User: A tyrosine on a strand of this Vibrionaceae NUDIX hydrolase hydrogen-bonds to the backbone of a 92-residue minibinder. What surrounds it?

Target: MFRCDACDFTYFHNAAAAVLAGICYKDEILVATRAREPGKGMLDLPGGFVDPDESLEQALARELEEELDFIVHDAKYTASYPNTYRYKSIEYKTCDTFFVITLDEKPALKARDDVEKVEWIRLQDIELNNFAFNSAKQAIQRLKDQASA

Starting binder: GKPYIDIDRLQRALIKLFNDEGLSVEAEVVEEGEEKELTEEHEEQLIKILLHIAAQEVMQAEHRQRRAKKNAPIIVPLTAQGRLLTITFTPQ

Predicted starting complex, target first:
Amino acid sequence: MFRCDACDFTYFHNAAAAVLAGICYKDEILVATRAREPGKGMLDLPGGFVDPDESLEQALARELEEELDFIVHDAKYTASYPNTYRYKSIEYKTCDTFFVITLDEKPALKARDDVEKVEWIRLQDIELNNFAFNSAKQAIQRLKDQASA
Amino acid sequence: GKPYIDIDRLQRALIKLFNDEGLSVEAEVVEEGEEKELTEEHEEQLIKILLHIAAQEVMQAEHRQRRAKKNAPIIVPLTAQGRLLTITFTPQ
């Protein structure tokens, strides 16, 4: 919370809500290459900010359809992770909620919007340093840990 | 001190922040508020917060517009010191 001592202005610096998707087929996960800053050209998981009046699930469905032309039917909440998102040299704190979607077959997908391209990568082949955001790194690490258990 | 935040100062700060986006920026007071004395330090703090809020709204609006294949003005309403302000970001 920010409070101006002189003018009664008060601002609550709330973390923004965001969603991340682990779209998995066998030991592979779908990753996106970012088309724009921050982290242009780096890897990311599909997702985005939650819009006003949306639930996390609604935001997930909207973002996956927008970014991938993918209709989600069965997403499992897994975890949430803090993240920092930089825009115009201003840092925004977010709470990124990670959902896993396990597929029986690879769907037809189309990279759209802020996604340059998508690709399937085996979890064991992922280099976390290629990812733009710590939340995605933590989400992927969680999946790697589960696969090794 | 001043009775209100300097709108021209806010507008200049926004122009600097968005100088390479191809957006023109115009700030105006839509509804006046109750006067309160500000120090320079408090005005600077208030401007930083308003930049933060406005930039977030522009970021989200730009994303929605690219998806919809639109290139329209982005209008950000703000309330500060009881005043209603409007910041308009217009594509060049």

Advisor: That is target Y92, which lies with F49, Y85 and Y87 against the binder's second helix. The helix runs from target F2, F9 and Y11 to a charged patch around E66, while the first helix meets target K88. All structures here are predicted, and every binding verdict is computed from them rather than measured.

User: What does H42N+Q56F+M59N+Q81M do? Binder H42 touches target C4 and A6, Q56 meets Y92, M59 rests on F49, Y85 and Y87, and Q81 grazes C7.

Advisor: It scores above the start and becomes the working design. F56 keeps the backbone bond to target Y92 and adds packing on A16 and F49, while N59 hydrogen-bonds to Y85. N42 retains target C4, and M81 settles on C7. A ring among aromatics and an amide beside a hydroxyl both make sense, though the credit is shared.

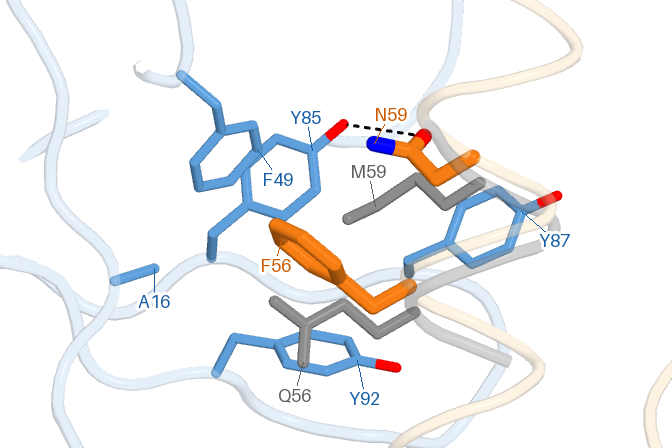
M59N and Q56F near target A16, F49, Y85, Y87 and Y92, with old side chains gray, new ones orange and target residues blue. These views use one predicted model apiece and draw its polar contacts as dashes; a bond that most other predictions lack is treated as absent in the text.

User: And L51A+I53M? L51 brushes target I90 and Y92, and I53 sits on Y11.

Advisor: Predicted binding is reduced, so the working design stays. The variant has no reliable placement. Alanine may support the helix less well, or flexible methionine may fit target Y11 poorly.

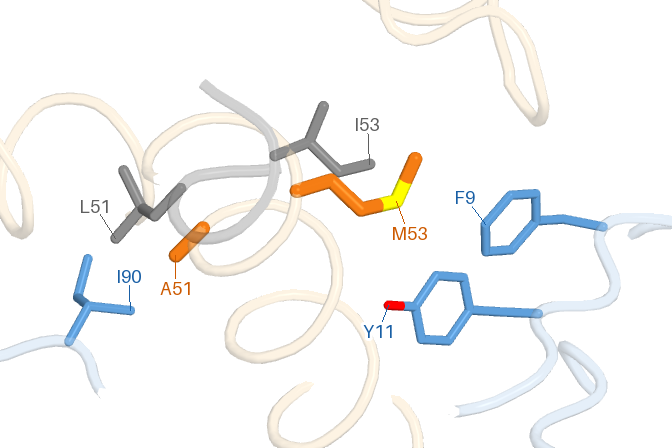
I53M and L51A with target F9, Y11 and I90.

User: What about E37Y+F56D+R67K? E37 grazes target A6, F56 contacts A16, F49 and Y92, and R67 forms a salt bridge with E66.

Advisor: This variant scores far below the working design, and its position is uncertain. I suspect D56, which would put a charge in a nonpolar pocket, but it is not tested alone.

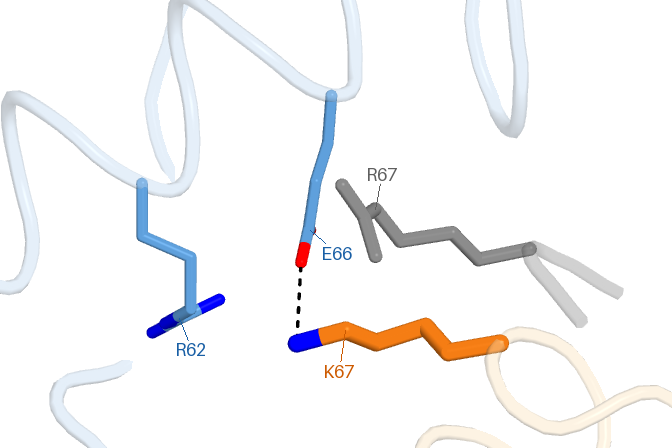
R67K beside target R62 and E66.

User: K36 lies against target C7, and A55 against Y87. How does K36F+A55W fare?

Advisor: It is expected to be a much weaker binder, with no dependable pose. Tryptophan may overfill a space that suits a methyl group.

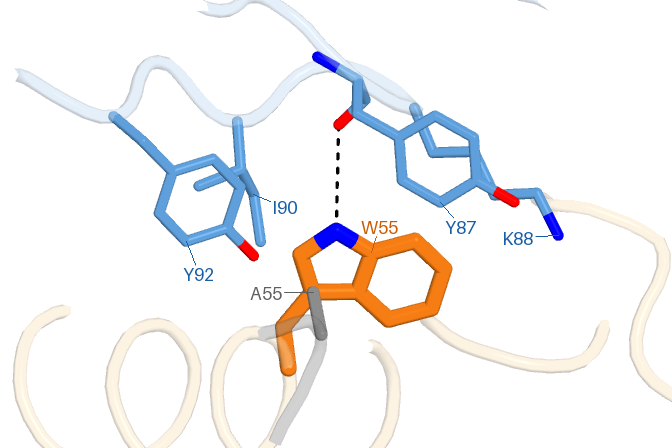
A55W among target Y87, K88, I90 and Y92.

User: And A55F+R66H? Besides A55 on target Y87, this changes R66, which lies against R36 and pairs with D114.

Advisor: Predicted binding is sharply reduced, and the docking is unresolved. Both large rings at binder position 55 accompany steep drops, suggesting crowding, although each comes with another substitution.

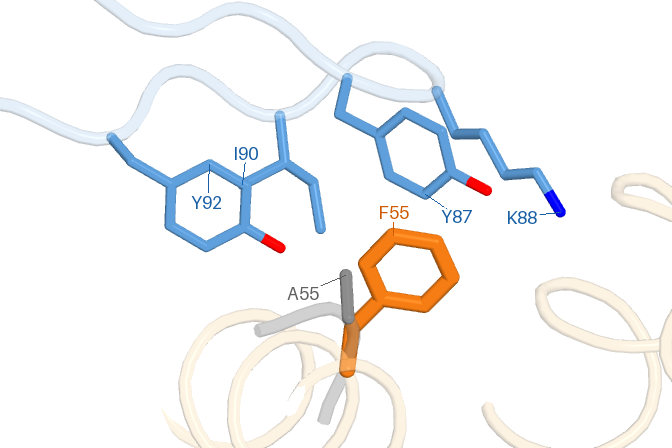
A55F among target Y87, K88, I90 and Y92.

User: What happens with I49V+E62P? I49 touches target F2 and Y11, and E62 hydrogen-bonds to Y87.

Advisor: The variant scores far below the working design and cannot be placed with confidence. Proline cannot make that side-chain bond and tends to break helices, making it the likelier cause.

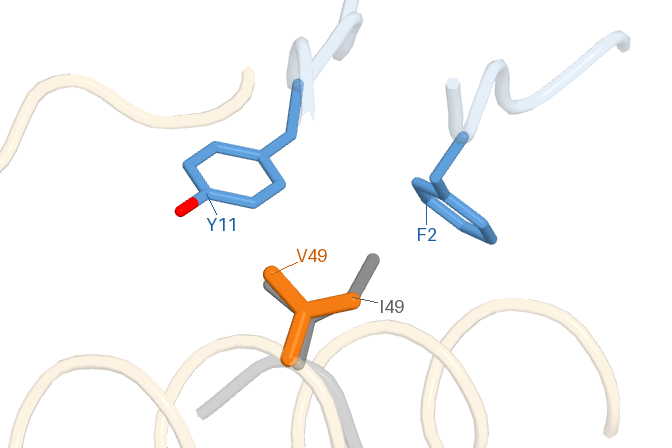
I49V beside target F2 and Y11.

User: How about R67L+A80I? R67 pairs with target E66, while A80 has no lasting contact.

Advisor: Predicted binding is improved, and this becomes the working design. L67 packs against target E66 and R112, and I80 reaches F9. Binder R64 also gains a salt bridge to target D51, and H63 a hydrogen bond to E63. The added packing and these polar contacts plausibly outweigh the lost charge pair.

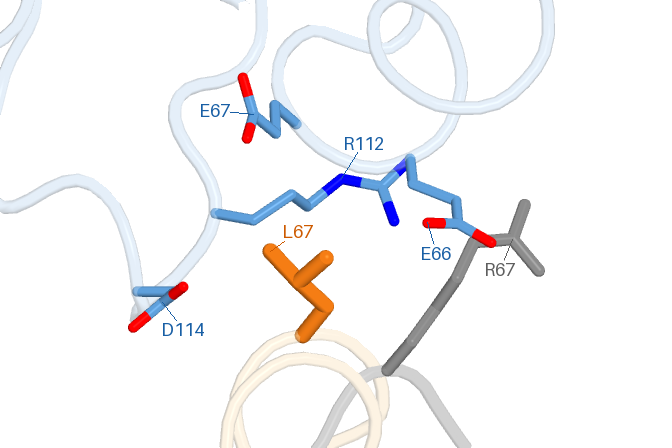
R67L with target E66, E67, R112 and D114.

User: Then E37M+I49M+F56Y? E37 skims target A6, I49 rests on F2 and Y11, and F56 on F49 and Y92.

Advisor: A weaker binder is expected, so it is dropped. M37 makes no stable contact, M49 adds target H13, and Y56 adds A16 but loses the backbone bond to Y92. The first helix gains bonds to target S89, but binder L17 and F18 come off K88. Larger side chains may be shifting the fit.

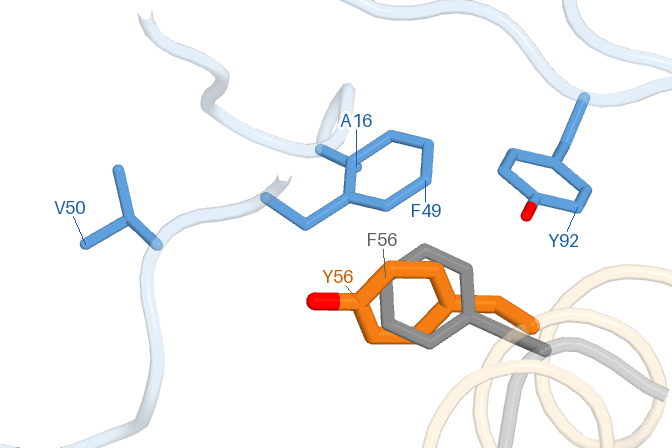
F56Y with target A16, F49, V50 and Y92.

User: Neither G33 nor E57 has a steady target contact. What does G33E+E57Q give?

Advisor: It scores below the working design. Neither new residue engages the target either, so the contacts do not explain the drop.

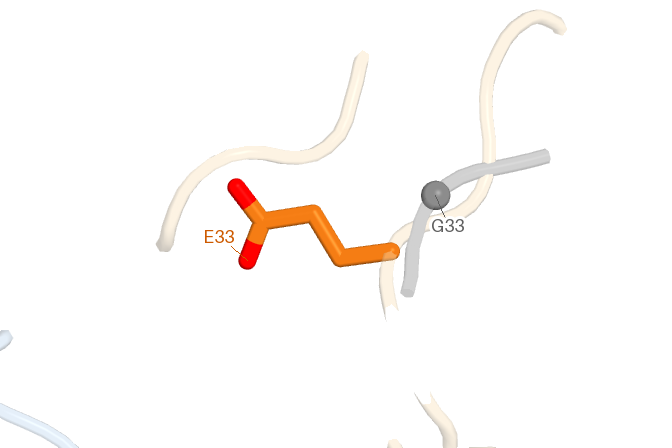
G33E, with no target residue near enough to draw.

User: And E21Y+L67R? E21 forms a salt bridge with target K88, and L67 touches E66 and R112.

Advisor: Predicted binding is greatly reduced, with no trustworthy pose. Tyrosine gives up the charge pair with target K88. Earlier designs dock with arginine at binder position 67, so suspicion leans toward Y21.

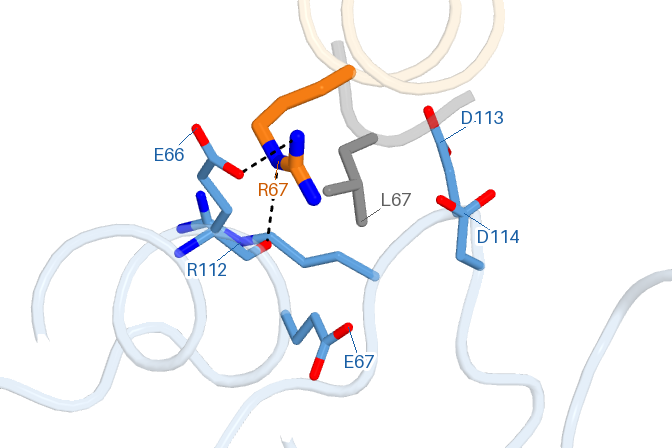
L67R with target E66, E67, R112, D113 and D114.

User: What of F18E+K69N+M81F? F18 leans on target K88, K69 has no regular partner, and M81 covers C7 and F9.

Advisor: This scores far below the working design, and no clear arrangement emerges. Glutamate removes a nonpolar surface from the first helix, and a rigid ring may fit the cysteine loop less readily than methionine.

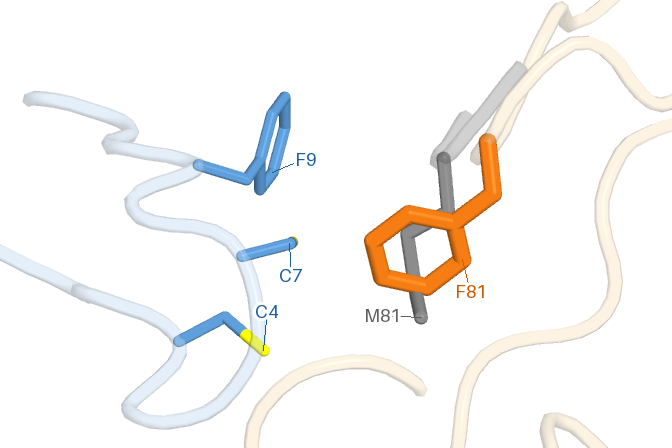
M81F near target C4, C7 and F9.

User: N59 bonds to target Y85 and touches Y87, while R64 pairs with D51. What about N59D+R64A?

Advisor: It is expected to be a far weaker binder, and its placement is unsettled. Aspartate brings a charge against the tyrosines, and alanine cannot form the salt bridge. Either could matter.

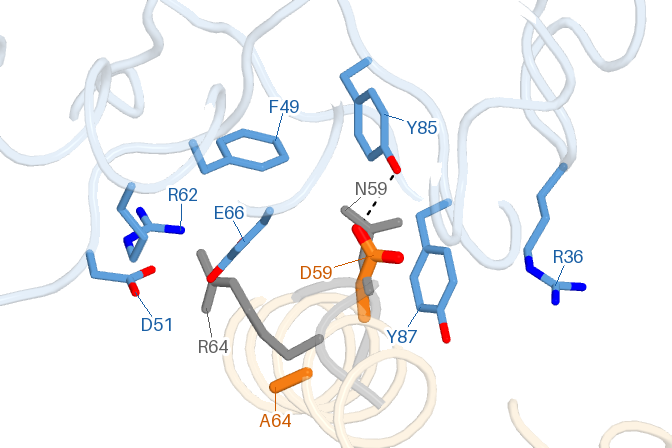
N59D and R64A with target R36, F49, D51, R62, E66, Y85 and Y87.

User: And Y4F+I49V+I75T? Of these, only I49 holds contacts, with target F2 and Y11.

Advisor: The variant scores above the working design and replaces it. V49 keeps both contacts, binder F4 and T75 make none, and N42 gains a hydrogen bond to the backbone of target R3. The source of the gain is unclear, but valine is tolerated here, which further implicates proline in I49V+E62P.

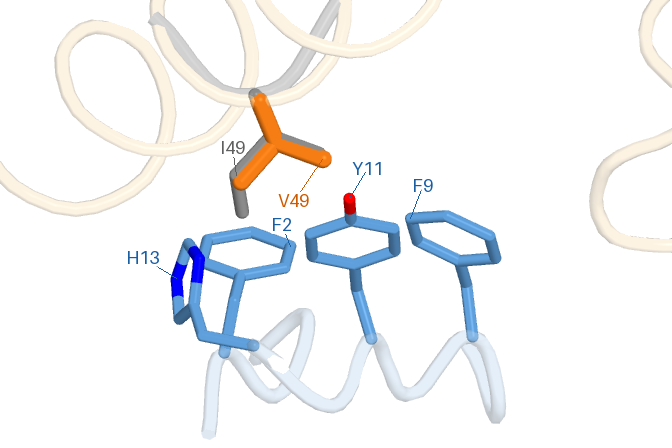
I49V with target F2, F9, Y11 and H13.

User: How does E21Y+E57Q do? Neither residue has a persistent target contact in this design.

Advisor: Predicted binding is heavily reduced, and the pose is undetermined. Current contacts offer no explanation. Still, both variants with Y21 lose their placement, whereas G33E+E57Q keeps one, hinting that tyrosine is unwelcome there.

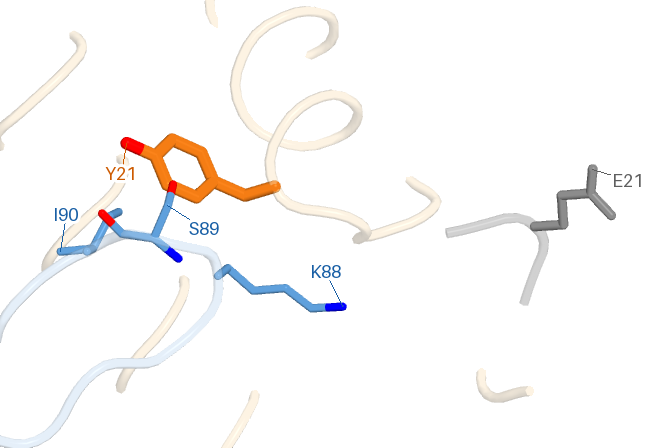
E21Y, overlaid on the earlier design's pose, near target K88, S89 and I90.

User: What about L17F+F18I+E37R+L51R? L17 touches target K88 and I90, F18 touches K88, E37 skims A6, and L51 skims I90 and Y92.

Advisor: It scores far below the working design, without a credible pose. Reshaping the pair against target K88 could spoil their packing, as could a charge at binder position 51.

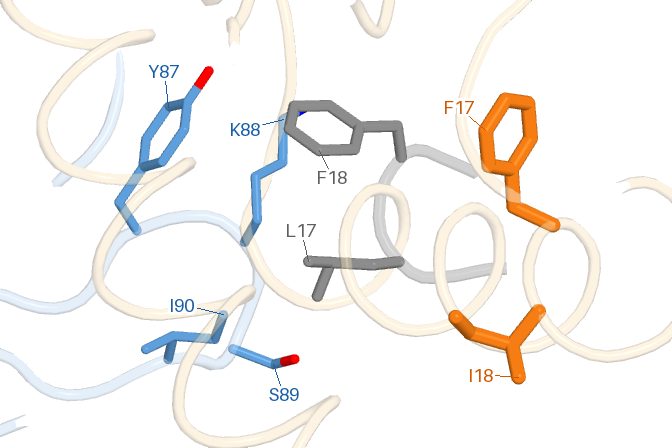
L17F and F18I, overlaid on the earlier design's pose, with target Y87, K88, S89 and I90.

User: And H52W+F56M? H52 bonds to target Y11 and packs on I90 and Y92, F56 meets A16, F49 and Y92, and both backbones bond to Y92.

Advisor: Expect a much weaker binder, with no secure placement. Tryptophan may crowd target Y92, while methionine removes the flat ring on its other side.

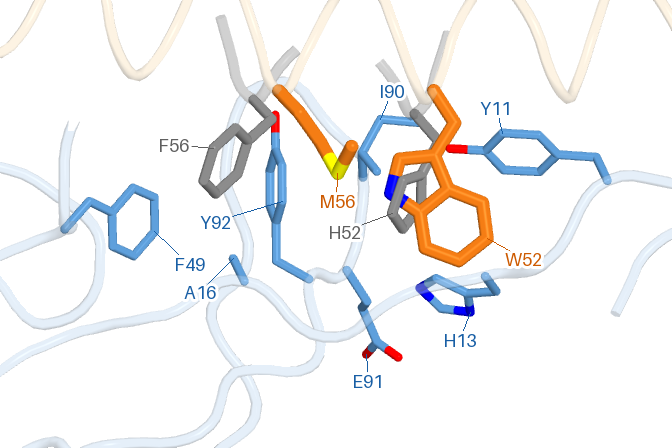
H52W and F56M with target Y11, H13, A16, F49, I90, E91 and Y92.

User: What does D8E+L78I do? Neither binder residue stays in touch with the target.

Advisor: Predicted binding is improved, making this the working design. The new residues also lack contacts, and binder M81 loses target C7, so the interface does not account for the gain. Glutamate suits helices and isoleucine suits strands, which might steady the binder's fold.

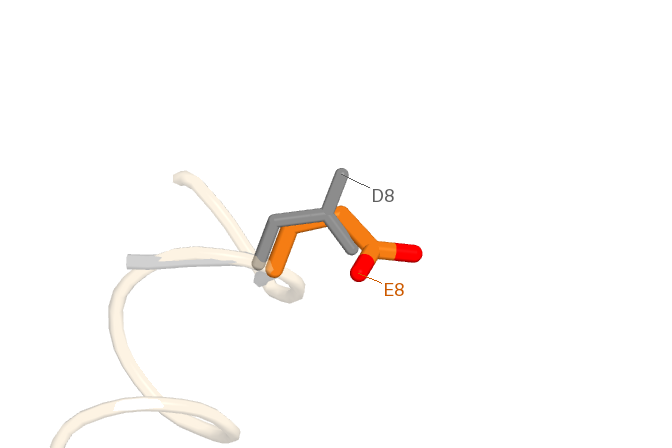
D8E, with no target residue within drawing range.

User: And N42W+V58I+R66Y+K69R? N42 packs on target F2, C4 and D5 and bonds to the R3 and D5 backbones. V58 grazes target Y87, R66 touches R36, and K69 touches D113.

Advisor: The variant scores far below the working design, and its docking is unclear. Tryptophan probably cannot reproduce the small amide's bonds, though the other substitutions may contribute.

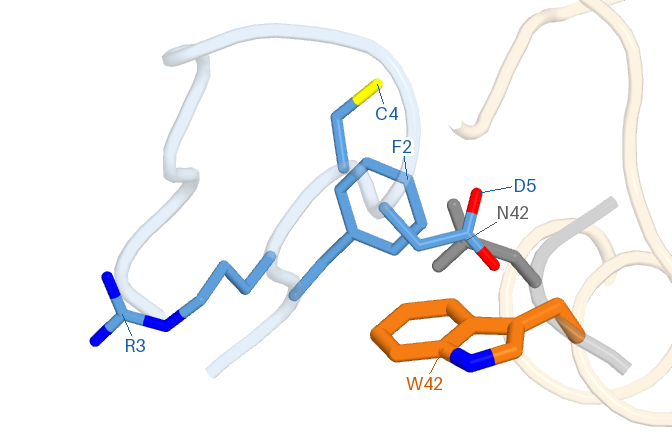
N42W, overlaid on the earlier design's pose, with target F2, R3, C4 and D5.

User: Which design comes out best, and what does this target want?

Advisor: The best is the design reached with D8E+L78I, which scores far above the start and has a confidently predicted interface.

Final binder: GKPFIDIERLQRALIKLFNDEGLSVEAEVVEEGEEKELTEENEEQLIKVLLHIAAFEVNQAEHRQRLAKKNAPITVPITIMGRLLTITFTPQ

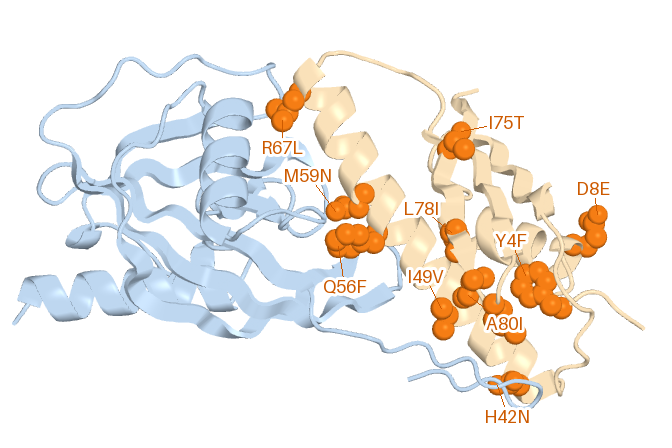
The whole final complex, with the target pale blue, the binder pale orange and side chains that differ from the start as orange spheres.

The predictions favor a helix fitted closely to the target's aromatics. Binder H52 and F56 flank target Y92, with the phenyl ring also covering A16 and F49. Position 55 appears to need a small side chain against target Y87, while neutral N59 and acidic E62 hydrogen-bond to Y85 and Y87 respectively.

Toward the target's N-terminus, they favor a small amide at binder 42 for backbone bonds, and aliphatic residues at 46, 49, 53, 80 and 81 over target F2, F9 and Y11. At the other end, binder R64 pairs with target D51, and L67 packs on E66 and R112. Binder L17, F18, D20 and E21 surround target K88 with nonpolar surface and negative charge.

They disfavor large rings at binder 21, 42, 52 and 55, acids at 18, 56 and 59, and proline within the helix. Since every variant combines substitutions, each single-position preference remains an inference.